Designing a minibinder against a SlyX homolog

The target is a SlyX homolog from Pseudomonadota. Its binding site is a long helical surface, where a stripe of leucine, isoleucine and valine runs between polar and charged side chains. The binder, a 74-residue miniprotein, lays two helices along that stripe. All structures and outcomes here are computed predictions, untested by experiment.

Target sequence: MRNRAMENRVTELEIRLTHLEDTIEVLNKTIIKQHAEIDMLQLQVSNLEKKIKASQPSQVAHESEETPPPHY

Starting binder, the first lead: SRLEELKAKSDEGAARAHDLLRRAQDLAELERRRRGPYEPDDRALIRTARTIINANRAASRAIDEAMEVADEDS

Here is the predicted structure of the unmutated complex.
């Protein structure tokens, strides 16, 4: 004693849920991989920033050297 | 929910990749200004960041579509 139209709707929903769950699993794996790539990219960028900053002269020029102290 | 957690993680990834893209572009401009070798690692970093941004945007769109399917009223 079954309603065929209702049984078809339930079956269709179950198929959609299964496909959705499969899609979520694929997306989860993709996102995990993407974050691992982002972590590596972050290290590469940070290392390059440190190298460039260490090689750039940021010393104060000779202004202090030229300023004569007030003398007695 | 799983979908909401996945969306938050994907959006976080896109934001992180976008920030790294800007930093890589700034480094490339700094190196060009100081000394411009025409095969810097900066190009590879920029290409990688763009690929990740595009992949995260596609994932976020797919998650949004999945959220619409999960909504019981259509």
């Amino acid at each position: 004693m079954r309603n065929r139209a209702m049984e078809n709707r339930v079956t269709e929903l179950e198929i959609r849920l299964t496909h959705l769950e499969d899609t979520i699993e694929v997306l989860n794996k993709t996102i995990i991989k993407q974050h691992a790539e982002i972590d590596m990219l972050q290290l590469q960028v940070s290392n390059l920033e440190k190298k460039i900053k260490a090689s750039q002269p940021s010393q104060v020029a000779h202004e202090s050297e030229e300023t004569p102290p007030p003398h007695y | 929910s799983r979908l909401e957690e996945l969306k938050a993680k994907s959006d976080e990834g896109a934001a992180r990749a976008h920030d790294l893209l800007r930093r890589a572009q700034d480094l490339a401009e700094l190196e060009r200004r100081r000394r411009g070798p025409y095969e810097p690692d900066d190009r590879a970093l920029i290409r990688t960041a763009r690929t990740i941004i595009n992949a995260n945007r596609a994932a976020s769109r797919a998650i949004d579509e999945a959220m619409e399917v999960a909504d019981e009223d259509s």

1. What happens with Glu31Tyr, which puts an aromatic ring late in the binder's first helix? Result: the change is predicted to be tolerated, without gain. Glutamate rests against target Ile52, whereas tyrosine finds no lasting partner, so that contact seems dispensable. The starting design remains the current lead.

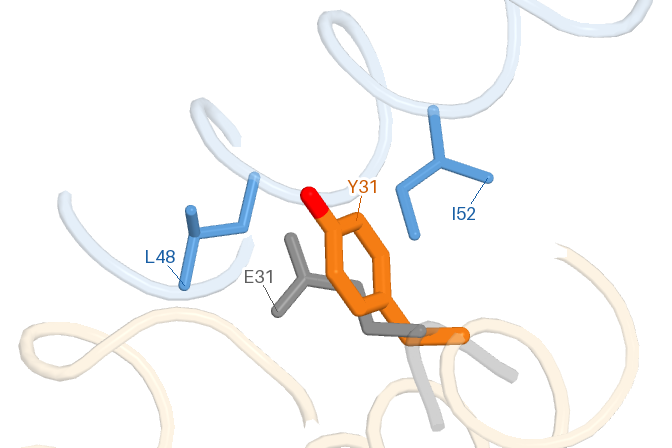
Glu31Tyr near target Leu48 and Ile52, with the old side chain gray, the new one orange and target residues blue. These views use one predicted model apiece and draw its polar contacts as dashes; the discussion ignores those that don't recur across predictions.

2. How does Arg23Ala, which removes a long, positive side chain from the first helix, fare? Result: the mutant underperforms in silico and is dropped. Arginine lies against target Val45, hydrogen-bonds to Ser46 and forms a salt bridge with Glu49. Losing these interactions plausibly explains the setback, although the mutant cannot be placed reliably on the target.

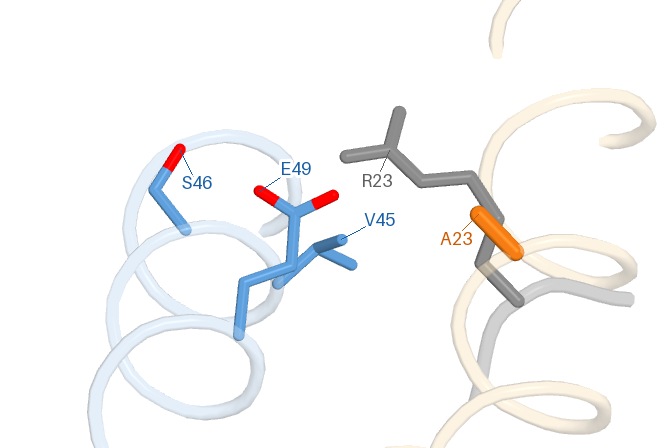
Arg23Ala beside target Val45, Ser46 and Glu49.

3. What does Arg34Ser do at the end of the first helix? Result: the predicted effect is neutral, and arginine stays. A hydrogen bond to target Ser55 gives way to one with Gln56, while binder Glu31 leaves target Ile52. One polar contact may simply stand in for the other.

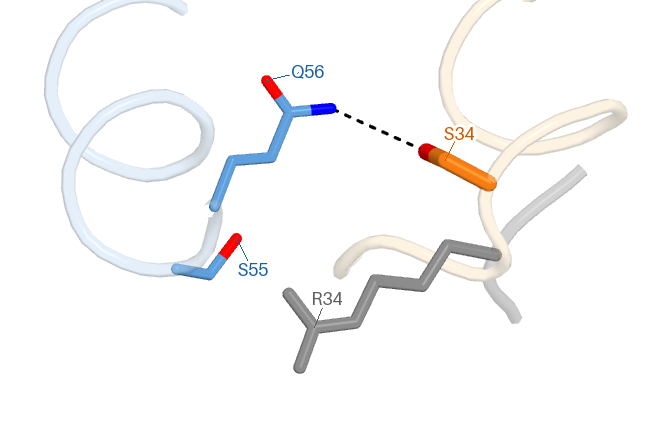
Arg34Ser with target Ser55 and Gln56.

4. And Arg16Phe, exchanging charge for a ring in the first helix? Result: it is predicted to weaken binding and is set aside. Arginine hydrogen-bonds to target His35 and Gln42, leans on Ile38 and pairs with Asp39. The mutant's placement is too uncertain to read contacts from, but a rigid, nonpolar ring may fit poorly among these largely polar neighbors.

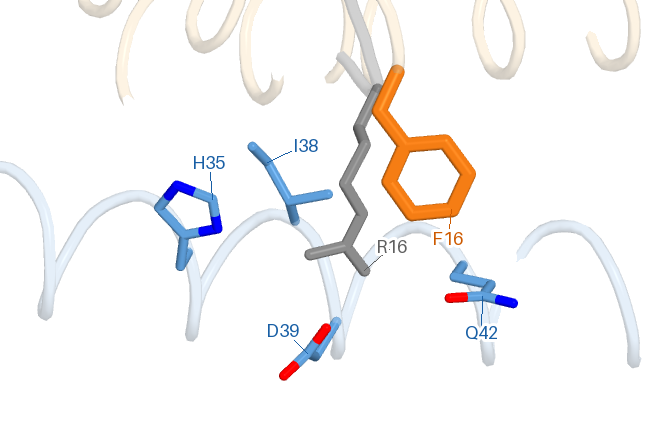
Binder Arg16Phe among target His35, Ile38, Asp39 and Gln42.

5. What follows from Asp73Leu, near the end of the binder's second helix? Result: this mutant comes out ahead in the prediction and becomes the current lead. Aspartate has no stable partner, while leucine settles against target Arg16 and Leu17, and binder Glu72 gains a salt bridge to that arginine. Securing this end apparently outweighs the contacts lost by binder Leu6 with target Ile24 and Ile31, and by binder Ser10 with Ile31.

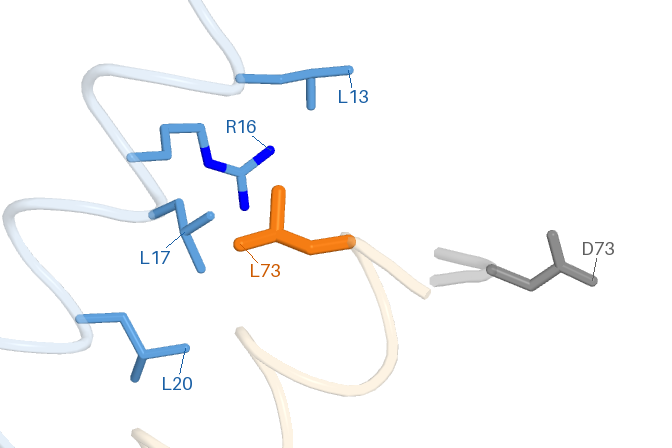
Asp73Leu near target Leu13, Arg16, Leu17 and Leu20, with the old binder overlaid on the new pose.

6. What if the same position is trimmed by Leu73Ala? Result: the predicted effect is negative, so leucine stays. Alanine still meets target Leu17 but no longer reaches target Arg16, suggesting that nonpolar length matters here. Elsewhere, binder Ser10 regains target Ile31, and binder Leu45 loses target Val45.

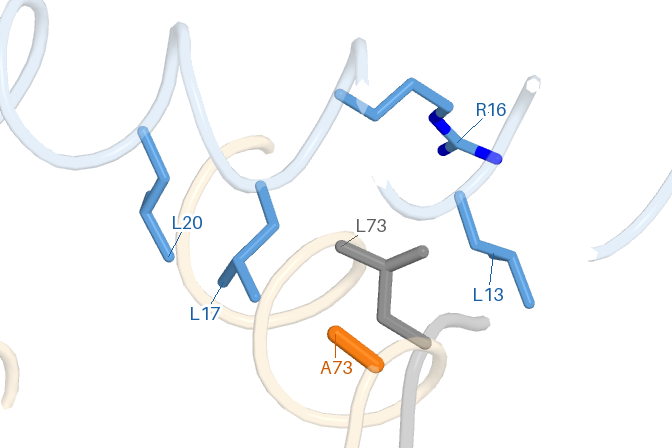
Leu73Ala facing target Leu13, Arg16, Leu17 and Leu20.

7. How does Ala59Thr, midway along the second helix, compare? Result: it outperforms the current lead in silico and replaces it. Alanine only grazes target Leu27, Thr30, Ile31 and Gln34. Threonine presses against Ile31 and hydrogen-bonds to Gln34, so its methyl and hydroxyl groups probably suit this mixed patch. Binder Leu6 also recovers target Ile31, while binder Leu73 loses target Leu17.

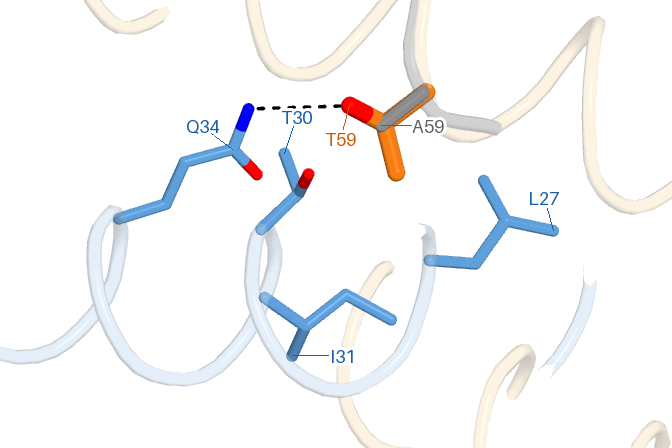
Ala59Thr with target Leu27, Thr30, Ile31 and Gln34.

8. What comes of Leu45Val, shortening a side chain early in the second helix? Result: the prediction is about level, and leucine is retained. Leucine touches target Leu41, Gln44 and Val45, whereas valine meets Leu48, perhaps an adequate substitute on the same nonpolar stripe.

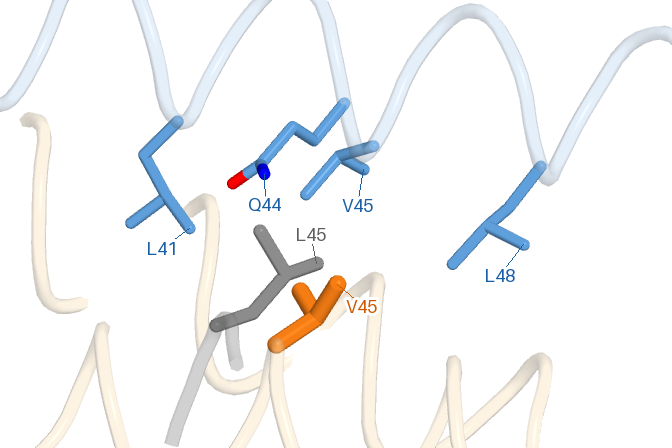
Leu45Val beside target Leu41, Gln44, Val45 and Leu48.

9. What about Ser10Phe, adding bulk to the first helix? Result: it is predicted to be tolerated but is not carried forward. The ring turns a glancing contact with target Ile31 into a full one. However, binder Thr59 loses Ile31 and binder Ala55 loses a backbone hydrogen bond with target Gln34, which may cancel the gain.

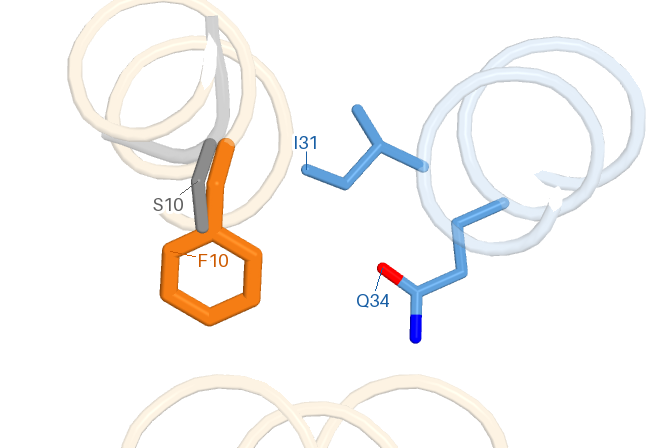
Ser10Phe near target Ile31 and Gln34.

10. How does Leu27Arg, bringing a charge into the binder's first helix, turn out? Result: predicted binding is essentially unchanged, and the current lead stands. Leucine contacts target Leu48, Glu49 and Ile52. Arginine keeps Leu48 and Ile52 and hydrogen-bonds to the Leu48 backbone, its hydrocarbon stem presumably doing much of leucine's job.

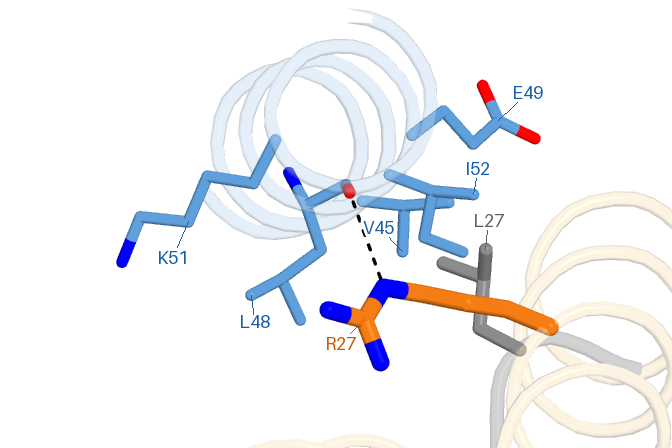
Binder Leu27Arg with target Val45, Leu48, Glu49, Lys51 and Ile52.

11. What is the effect of Ala66Phe in the second helix? Result: the mutant comes out behind in the prediction and is discarded. Alanine skims target Leu20, Thr23 and Leu27, and the ring engages Leu20 and Thr23 more fully. Yet binder Arg2 loses target Ile24 and its salt bridge with Glu25, and the bridge from binder Glu72 to target Arg16 breaks. The extra bulk may push neighboring parts of the interface apart.

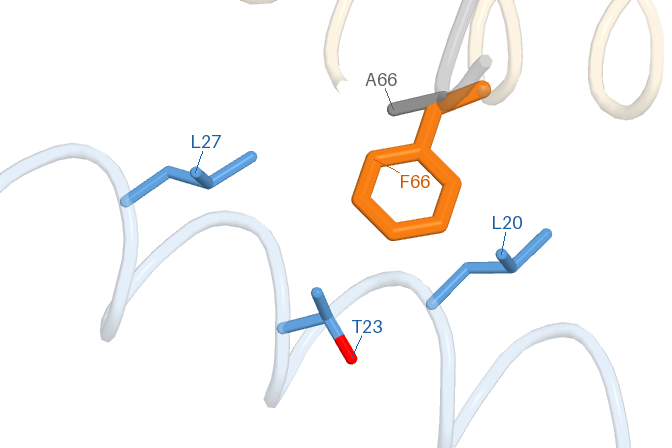
Ala66Phe facing target Leu20, Thr23 and Leu27.

12. What happens when Asp42Ala removes a charge near the start of the second helix? Result: the change is predicted to be advantageous and joins the current lead. Both side chains merely brush target Leu48, so direct contact does not explain it. The benefit may come from the binder's loop, where Tyr38 now lies against target Leu48, Lys51 and Ile52, although binder Leu30 loses its hold on Ile52.

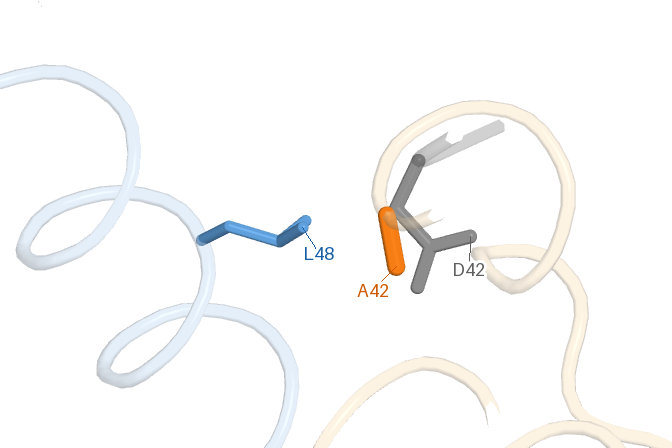
Asp42Ala next to target Leu48.

13. Where does Leu30Tyr, late in the first helix, leave the design? Result: it roughly ties with the current lead in silico and is not adopted. Leucine scarcely reaches target Ile52 and Gln56, while tyrosine contacts both and hydrogen-bonds to Gln56. The contacts do not explain why this brings no gain.

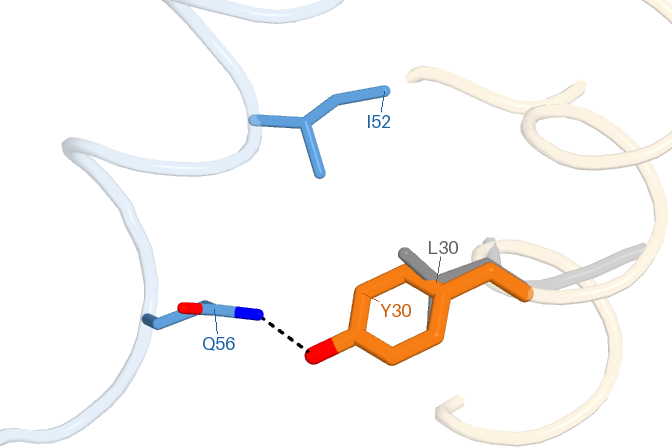
Leu30Tyr with target Ile52 and Gln56.

14. How about Leu6Met, a more flexible side chain early in the first helix? Result: the prediction hardly moves, so leucine stays. Methionine keeps target Asn28 and Ile31 and adds Ile24 and Leu27. Binder Ala62 gains target Leu27, as binder Ile63 shifts from that residue to Ile31. This patch seems to accept either nonpolar arrangement.

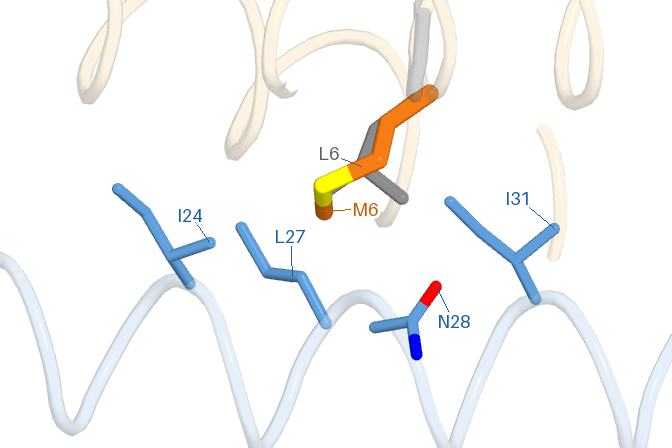
Leu6Met among target Ile24, Leu27, Asn28 and Ile31.

15. What does Arg16Ser, placing a small polar residue in the binder's first helix, bring? Result: the predicted effect is neutral, and arginine is kept. Serine only grazes target Ile38 and gives up the bonds to His35, Asp39 and Gln42, while binder Lys9 stops packing against His35. Those bonds thus seem dispensable, which suggests that the trouble with Arg16Phe is the ring itself.

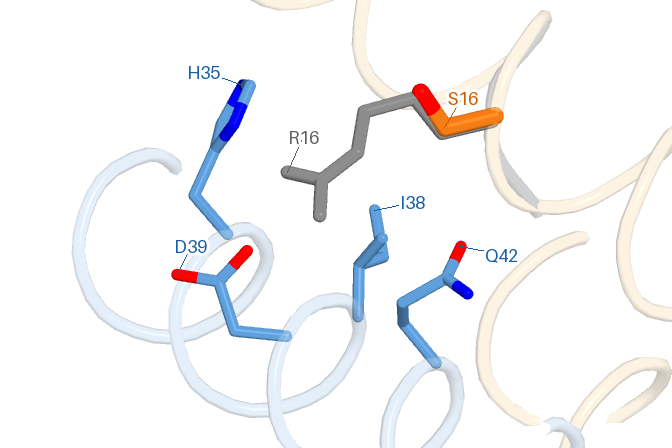
Binder Arg16Ser near target His35, Ile38, Asp39 and Gln42.

16. How does Leu45His, putting a polar ring in the second helix, perform? Result: it is predicted to be tolerated, leaving the current lead in place. Leucine now touches target Leu41, Gln44, Val45 and Leu48. Histidine keeps all but Leu48, which apparently suffices, even though binder Ile52 also loses target Leu41.

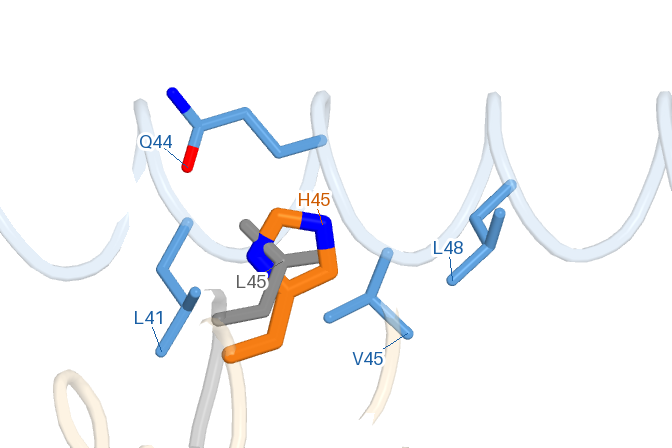
Leu45His beside target Leu41, Gln44, Val45 and Leu48.

The best design of the series carries Asp42Ala, Ala59Thr and Asp73Leu. It comes out far ahead of the start in the prediction, with a confidently modelled interface.

Final sequence: SRLEELKAKSDEGAARAHDLLRRAQDLAELERRRRGPYEPDARALIRTARTIINANRATSRAIDEAMEVADELS

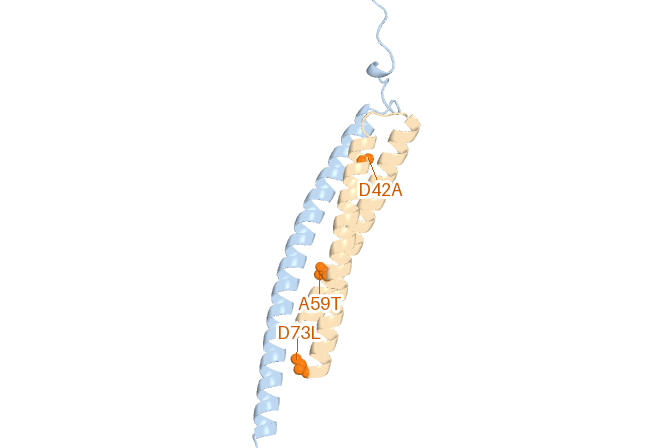
The final complex, with the target pale blue, the binder pale orange and side chains that differ from the start as orange spheres.

The predictions favor a binder that covers the target's nonpolar stripe from end to end. Binder Leu6, Leu20, Leu27, Leu45, Ile52 and Ile63 supply much of that cover, joined by Tyr38 in the loop. Of these, positions 6, 27 and 45 accept substitutes that preserve some packing, and the others are untested.

At binder position 73, leucine is favored over aspartate or alanine beside target Arg16. Position 59 favors threonine, which serves both target Ile31 and Gln34. Position 42 favors alanine over aspartate, probably through the loop, and position 23 favors arginine, which reaches target Ser46 and Glu49.

The predictions argue against trimming binder positions 23 or 73 to alanine, and against phenylalanine at 16 or 66. Extra contacts at 6, 10 and 30 bring no predicted gain, so a side chain is best judged by what happens across the whole interface.